# Interface replacements in a nanobody designed against a RelE/ParE family toxin

Target, a type II toxin-antitoxin system RelE/ParE family toxin from Gemmataceae: MAPERTIHKSEVATADLTELADHFLERAGPAVALRFLDAAEHAFEQLVAMPRIGAVLGLDELPYEDIRRWQIDGFGRLMILYREVADGVEVIRVLHAARDIPAVLRTVPA

Starting nanobody (VHH): QVQLQESGGGLVQAGGSLRLSCTYSGQISSILGLGWFRQAPGKERETVATIVTSDGSTQYADAVKGRFTISRDNAKDTVYLEMNSLKPEDTAVYYCASLVLISGNRAEFNWGQGTQVTVSS

Modelled complex:
Amino acid sequence: MAPERTIHKSEVATADLTELADHFLERAGPAVALRFLDAAEHAFEQLVAMPRIGAVLGLDELPYEDIRRWQIDGFGRLMILYREVADGVEVIRVLHAARDIPAVLRTVPA
Amino acid sequence: QVQLQESGGGLVQAGGSLRLSCTYSGQISSILGLGWFRQAPGKERETVATIVTSDGSTQYADAVKGRFTISRDNAKDTVYLEMNSLKPEDTAVYYCASLVLISGNRAEFNWGQGTQVTVSS
């Protein structure tokens, strides 16, 4: 009996999380870094429970029309880019909302 | 604040049908999504079906696809779960839940009290 709802993180998304956690550790200390990791985990749990809750990005120029965004509680400048997949969700990136999203997505393998 | 009230549970024979209802009230504009979840004895609670308020998108667990339908009646502030072709494996407490925006970037699940569905063979 396999759980059919899984959070999949791309290699780039895993690197994003590590880089953000290191950033918060260096700039704000271990308490903030741990809070970020906990908040990210809770956001992933929300997405697994309701995969279509995030707003569709609406990128008309790319084959990424099914990519959605979601926020991390308490870290409102960060967003999760993800898509629904057959057995859950795939986290594509975790990044600052000011980034050039189309440019960032072109660097992620399809 | 959002209040949820489930109804429609009961005992039904395998192959039968039930319709669950969940009426929501309060700060309805804060609801981002609605859904039905279930928990069988000794198991973790699992997603059954969800509907997103912004675009009406639905999603179903594989185990219920083709048999269950989630729908929403905005005039009655009610979300439904139509359950057909019920199996003993569907026996569980069914919970209505809403994902509610609490502050600008914080969302939280709000849960109903649950309604028992028992499917006998």
């Amino acid at each position: 009996m396999a759980p059919e709802r899984t959070i999949h993180k791309s290699e780039v998304a895993t690197a994003d999380l590590t880089e953000l956690a290191d950033h918060f550790l260096e700039r704000a200390g271990p308490a903030v870094a741990l809070r970020f990791l906990d908040a990210a985990e809770h956001a992933f749990e929300q997405l697994v429970a309701m995969p279509r809750i995030g707003a569709v990005l609406g990128l008309d120029e790319l084959p990424y029309e099914d990519i959605r965004r979601w926020q991390i509680d308490g870290f409102g400048r960060l967003m999760i880019l993800y898509r629904e997949v057959a057995d859950g969700v795939e986290v594509i990136r975790v990044l600052h909302a000011a980034r050039d999203i189309p440019a960032v997505l072109r660097t992620v393998p399809a | 604040q959002v209040q949820l009230q489930e109804s429609g549970g009961g005992l039904v024979q395998a192959g039968g049908s039930l319709r669950l209802s969940c009426t929501y009230s309060g700060q309805i504009s804060s609801i981002l999504g609605l859904g039905w979840f279930r928990q069988a004895p000794g198991k973790e609670r699992e997603t059954v079906a969800t509907i997103v308020t912004s675009d009406g998108s639905t999603q179903y667990a594989d185990a219920v696809k083709g048999r269950f339908t989630i729908s929403r009646d905005n005039a009655k502030d009610t979300v439904y779960l139509e359950m057909n072709s019920l199996k003993p494996e569907d026996t569980a407490v069914y919970y209505c839940a809403s994902l509610v925006l609490i502050s600008g970037n914080r969302a939280e699940f709000n849960w109903g009290q649950g309604t028992q569905v028992t499917v006998s063979s």

The site spans the target's helical Q46 and A49, the loop from M50 to I53, strand residue W70 and the loop around D73. The nanobody meets it with all three complementarity-determining regions (CDRs) and with framework residues, including F37 and T47. Numbering is sequential along each chain and follows no antibody scheme. All structures and outcomes here are computed predictions, and experiments might show otherwise.

Each round modifies the baseline, the best design so far, and is compared with it. Replacements are always in the binder.

## The CDR loops at the target's M50, R52 and D73

Round 1 makes N105Y+F109S in CDR3. N105 rests on the target's G76, and F109 covers its Q46, A49 and M50. Where this pair is introduced, predicted affinity slips, and the starting design remains the baseline. The variant cannot be placed reliably on the target. Losing an aromatic ring from a largely nonpolar patch is a plausible cause, although the bulky tyrosine may also contribute.

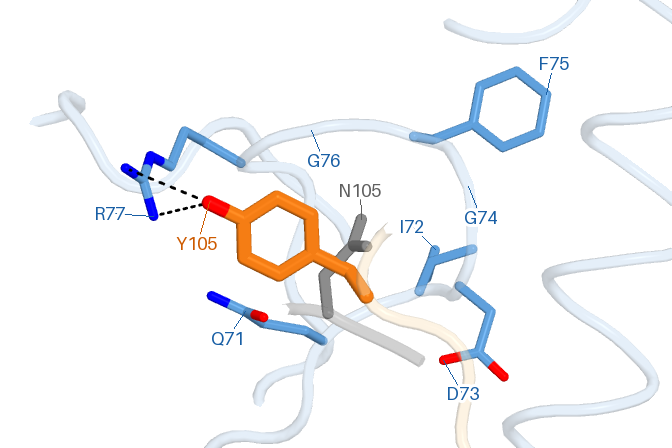
N105Y near target residues Q71 to R77, with the old side chain in gray, the new in orange and the target in blue. These views use one predicted model apiece and draw its polar contacts as dashes; the text counts only contacts that most of the models share.

Round 2 makes L34F+T53S. L34 in CDR1 only grazes the target's M50, and T53 in CDR2 has no consistent partner. With these replacements, the design is predicted to rank below the baseline and is set aside. Its bound position is uncertain. Since neither original residue offers much contact, the cost may arise in the nanobody's own packing.

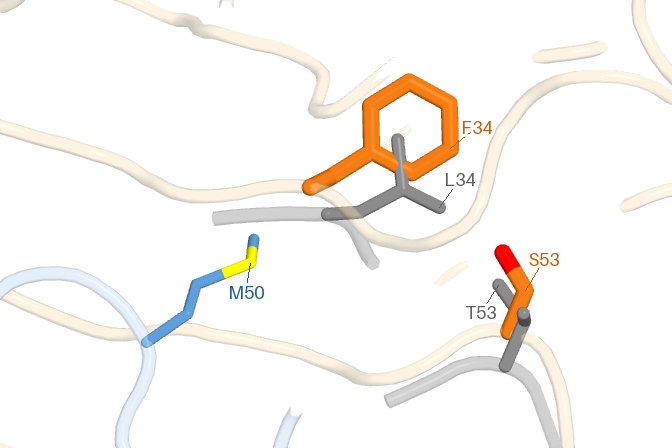
L34F+T53S, shown with the target's M50.

Round 3 makes S57Q+R106M. S57 in CDR2 lies against the target's R52, while R106 in CDR3 leans on the target's D73 and forms a salt bridge with it. For this variant, the modelled interface binds better, and it becomes the baseline.

Q57 hydrogen-bonds to the target's R68, and M106 stays against D73 without the charge pairing. The binder's Q59 now reaches the target's R52, and its A107 gains a backbone hydrogen bond to D73, while its L32 and A107 lose their packing on the target's W70. The new hydrogen bonds may outweigh the losses, but neither replacement can be credited alone.

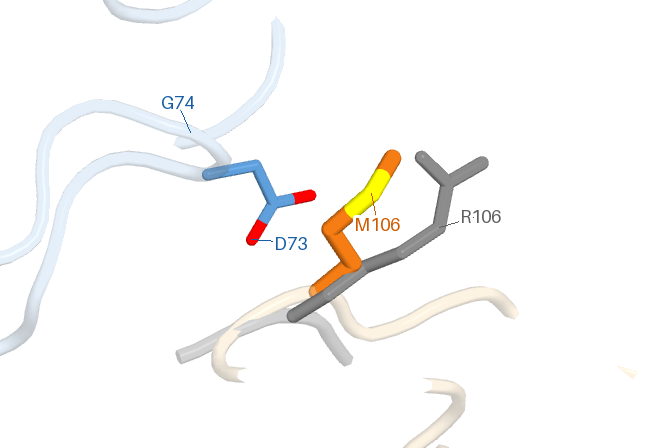
R106M beside the target's D73 and G74.

Round 4 makes Q59V+A107V. Q59 in CDR2 contacts the target's P51 and R52, and A107 in CDR3 makes backbone hydrogen bonds to the target's Q46 and D73. Where both become valine, predicted affinity falls steeply, and the pair is dropped. No dependable complex emerges. Valine may be too short at 59, or too hydrophobic for its size beside the polar partners of 107.

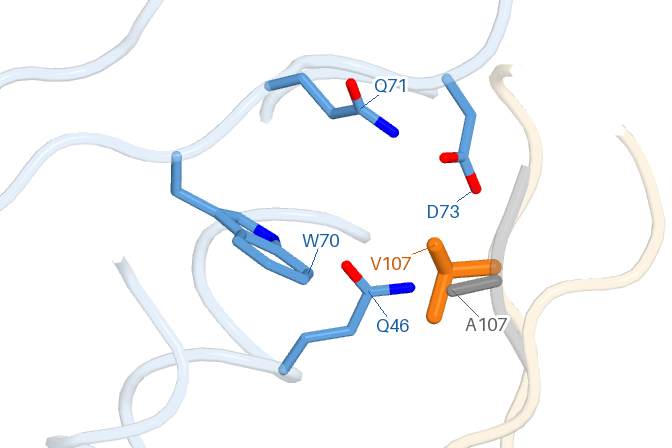
A107V among the target's Q46, W70, Q71 and D73.

Round 5 makes Q57S+A107T, changing the residue bonded to the target's R68 and the one whose backbone holds Q46 and D73. With this pair, the binder is expected to rank alongside the baseline, which is retained. S57 merely brushes the target's R52, whereas T107 adds side-chain hydrogen bonds to Q46 and D73 and keeps the backbone bond to D73. A loss in one loop may cancel a gain in the other.

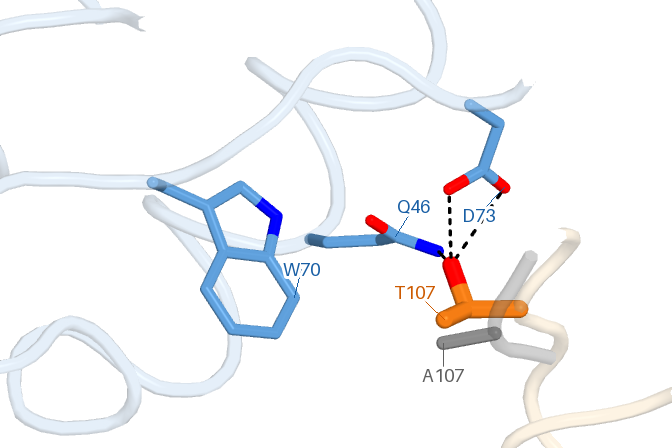
A107T with the target's Q46, W70 and D73.

Round 6 makes M106R+A107S. Both original residues engage the target's D73, and A107 also bonds to its Q46. For this variant, the interface is predicted to bind no differently, so the baseline stands. S107 preserves the backbone bonds, and R106 lies against D73 without recovering the salt bridge. The essentially unchanged contacts probably account for the result.

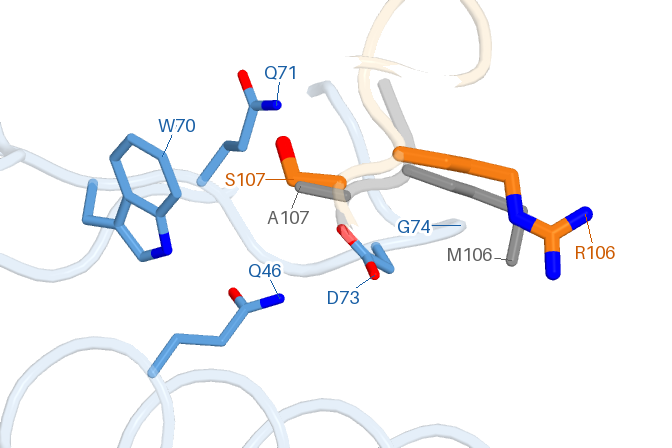
M106R+A107S near the target's Q46, W70, D73 and G74.

Round 7 makes T58S, at a CDR2 residue whose backbone hydrogen-bonds to the target's R52. Where serine takes its place, computed affinity declines, and threonine is kept. S58 loses the bond and only skims R52. Because the two side chains differ by a methyl group, threonine's branching may help hold the backbone in a bonding position.

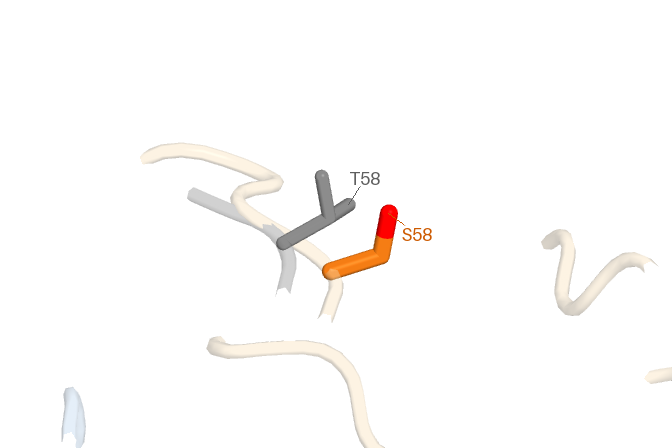
T58S, with no target residue near enough to be drawn.

## CDR1 and CDR3 along the helix and neighbouring loops

Round 8 makes G33P+M106I. G33 in CDR1 lightly touches the target's M50 and I53, and M106 rests on its D73. With these replacements, the binder is predicted to rank far below the baseline, and neither is retained. The complex is too uncertain to read. Proline restricts the backbone and isoleucine branches close to it, so either could distort its loop.

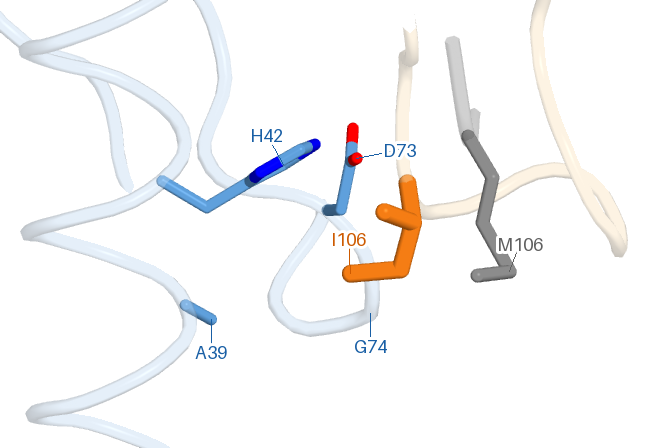
M106I, overlaid on the baseline's pose, with the target's A39, H42, D73 and G74.

Round 9 makes N105G+F109L. N105 now loosely borders target residues Q71 to G76, while F109 still covers the target's Q46, A49 and M50. For this variant, modelled binding is much worse, and the baseline is unchanged. No reliable placement is found. Leucine may cover the helix less fully than a flat ring does, and glycine may loosen CDR3.

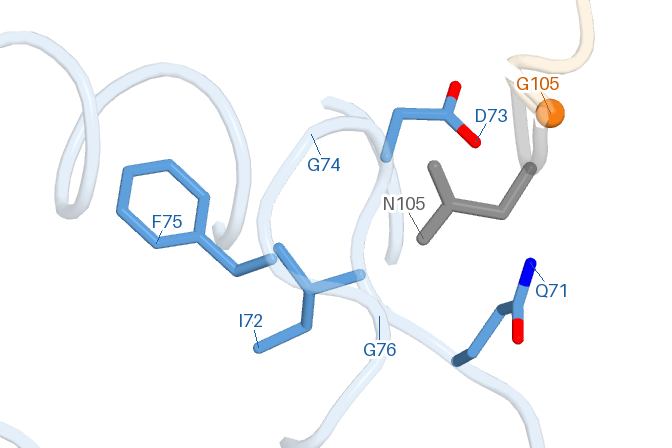
N105G alongside target residues Q71 to G76.

Round 10 makes L34I, at a residue in marginal contact with the target's M50. Where this replacement is made, predicted affinity is preserved, and the baseline keeps leucine. I34 touches M50 just as lightly, suggesting that the position tolerates an aliphatic side chain of equal size but different branching.

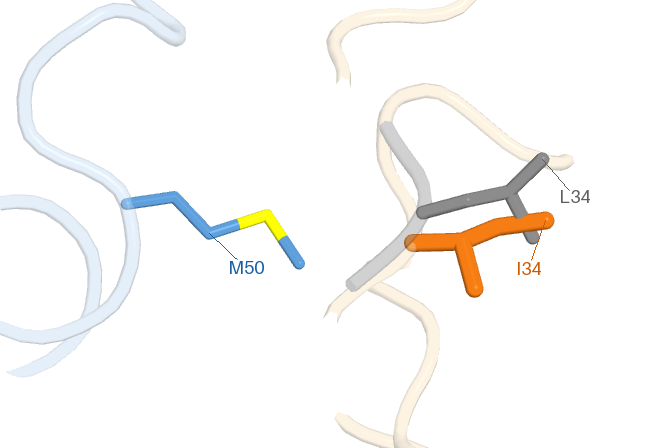
L34I next to the target's M50.

Round 11 makes E108S+F109Y. E108 in CDR3 sits near the target's similarly charged D73, and F109 lies over the target's Q46, A49 and M50. With this pair, the design is expected to rank well below the baseline and is discarded. Its contacts cannot be assigned with confidence. Any relief of repulsion may be outweighed by placing a hydroxyl in a nonpolar patch, although E108 could have a structural role of its own.

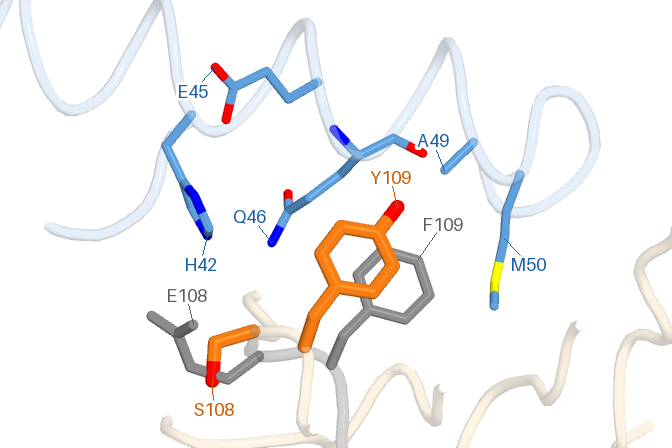
E108S+F109Y with the target's H42, E45, Q46, A49 and M50.

## The CDR2 and CDR3 flanks

Round 12 makes Q57P+M106K. Q57 bonds to the target's R68, and M106 contacts its D73. For this variant, the interface is predicted to bind worse, and the baseline stays. No trustworthy pose results. Proline cannot supply glutamine's hydrogen bond and may strain CDR2, while any attraction between lysine and D73 appears insufficient to compensate.

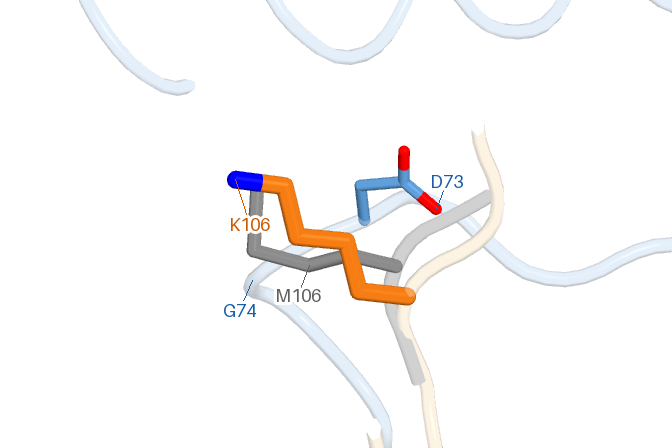
M106K beside the target's D73 and G74.

Round 13 makes Q59F+A107T. Q59 rests on the target's P51 and R52, and the A107 backbone bonds to the target's Q46 and D73. Where these replacements are combined, predicted affinity climbs sharply, and both enter the baseline.

F59 keeps P51 and R52 and extends to the target's R5 and E84. T107 again bonds to Q46 and D73 through its side chain and to D73 through its backbone. The ring probably suits the proline and the aliphatic stems of the charged residues, while the hydroxyl suits its polar neighbours. The gain belongs to the pair, and it comes despite the binder's E44 approaching the target's like-charged E4.

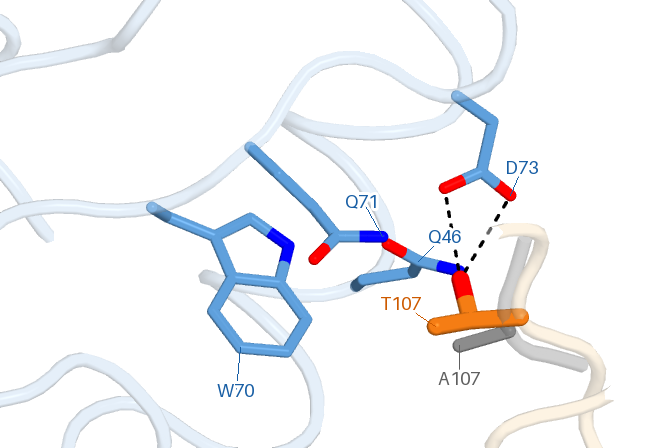
A107T among the target's Q46, W70, Q71 and D73.

Round 14 makes G104D, at a CDR3 position with no persistent target contact. With aspartate there, the binder is predicted to rank above the baseline and replaces it. D104 has no steady partner either, but the neighbouring N105 gains a backbone-to-backbone hydrogen bond with the target's G74 and settles against G76. The binder's E44 is also no longer close to the target's E4. The benefit seems indirect, perhaps because removing a flexible glycine steadies the loop.

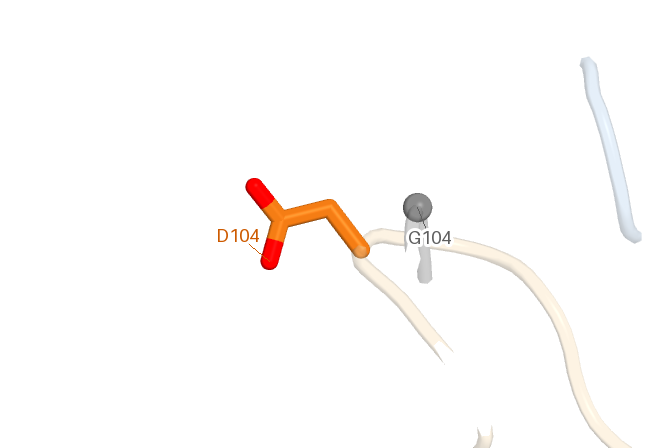
G104D, with no target residue within drawing distance.

## The nonpolar centre and its borders

Round 15 makes L32W in CDR1. In the current baseline, L32 again lies against the target's W70. For the tryptophan variant, computed binding is far worse, and leucine stays. The nanobody has no well-defined placement. The larger ring probably cannot fit beside W70, so its extra hydrophobic surface brings no benefit.

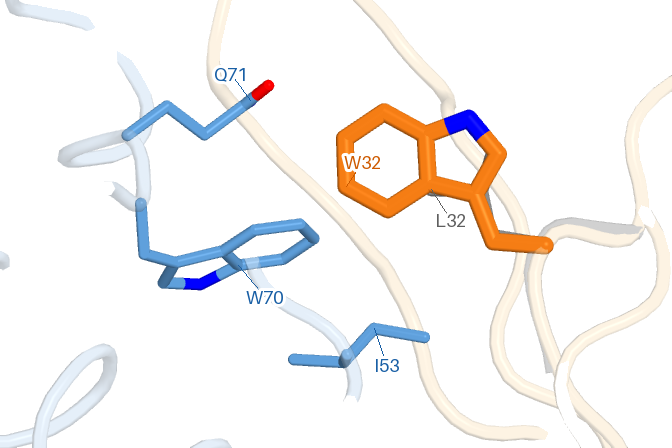
L32W, overlaid on the baseline's pose, with the target's I53, W70 and Q71.

Round 16 makes F59Y+F109V. F59 contacts the target's R5, P51, R52 and E84, and F109 contacts its Q46, A49 and M50. Where both are replaced, predicted affinity drops heavily, and the baseline is kept. No reliable structure is available to separate the effects. Valine's poorer coverage would fit the earlier losses involving F109, but the added hydroxyl at 59 may also matter.

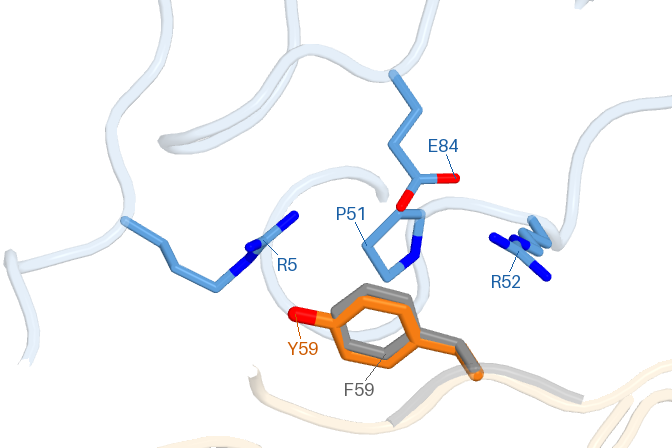
F59Y, overlaid on the baseline's pose, with the target's R5, P51, R52 and E84.

Round 17 makes L34V+F59Q. L34 grazes the target's M50, and F59 spans its R5, P51, R52 and E84. With this pair, the binder is expected to rank far below the baseline and is not carried forward. V34 still grazes M50, but Q59 reaches only P51 and R52. The binder's L99 gains contact with the target's Q46, while its N105 leaves G76. Since T107 is still present, the result suggests that the ring at 59 matters, although a cost from L34V cannot be excluded.

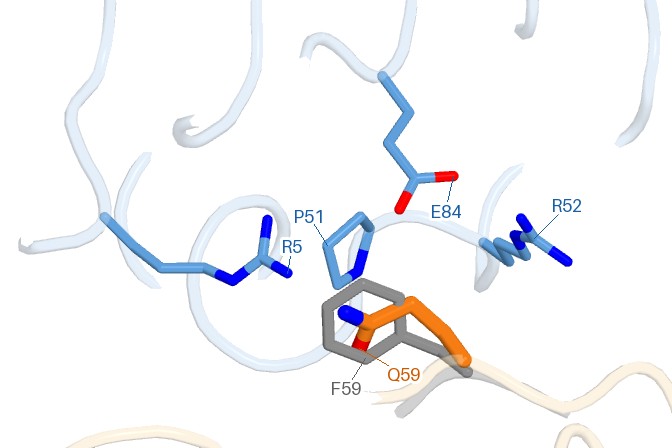
F59Q with the target's R5, P51, R52 and E84.

Round 18 makes G35A+N105A. G35 in CDR1 just reaches the target's M50, and N105 bonds to the target's G74 backbone and rests on G76. For this variant, the modelled interface binds much worse, leaving the baseline in place. A35 remains in slight contact with M50, and A105 keeps the backbone bond but loses G76. The binder's F37 and F109 lose their packing on the target's M50 and Q46, respectively. The added methyl at 35 may disturb central packing, while the shorter side chain at 105 may weaken the flank.

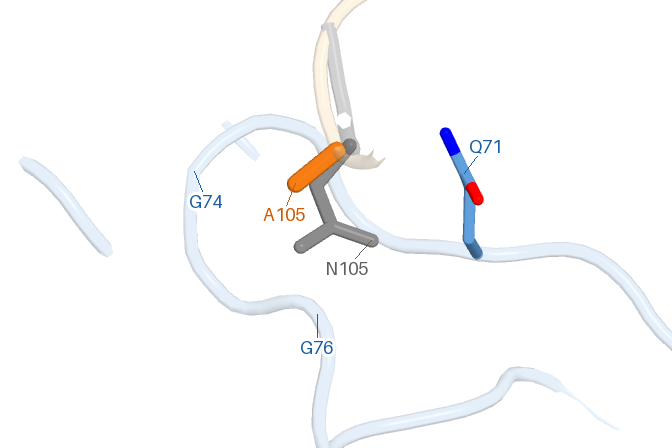
N105A near the target's Q71, G74 and G76.

## The whole interface

The best design carries S57Q+Q59F+G104D+R106M+A107T. It is predicted to bind far better than the starting nanobody, and its interface is modelled with confidence.

Final sequence: QVQLQESGGGLVQAGGSLRLSCTYSGQISSILGLGWFRQAPGKERETVATIVTSDGQTFYADAVKGRFTISRDNAKDTVYLEMNSLKPEDTAVYYCASLVLISDNMTEFNWGQGTQVTVSS

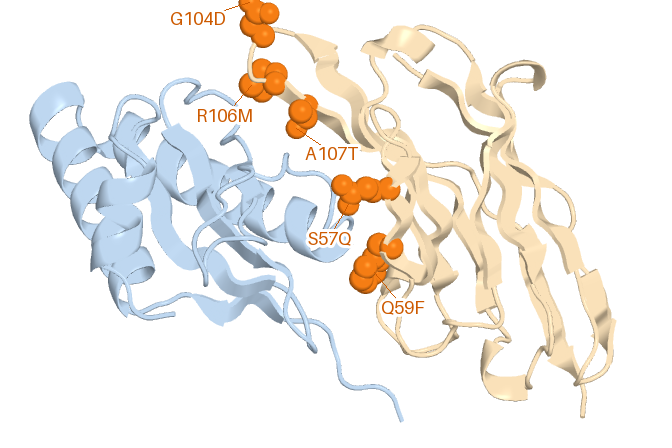
The final complex, with the target in pale blue, the binder in pale orange and side chains that differ from the start as orange spheres.

The predictions favor a closely fitted hydrophobic centre, in which the binder's F37, T50, L99 and F109 surround the target's M50, L32 and L99 meet its W70, and framework T47 bonds to its A49 backbone. On the CDR2 side, they favor phenylalanine at 59 over the target's P51 and R52 and threonine at 58 for the backbone bond to R52, with glutamine at 57 reaching R68. In CDR3, the preferred combination has threonine at 107 bonding to the target's Q46 and D73, asparagine at 105 against G74 and G76, and aspartate at 104 as apparent indirect support. A salt bridge from 106 to D73 appears unnecessary.

Tryptophan at 32 and serine at 58 each lower predicted binding on their own and are best avoided. Every variant that replaces F109 or N105, introduces proline at 33 or 57, or enlarges L34 or G35 also fares worse in the predictions, although each of those carries a second replacement that may share responsibility.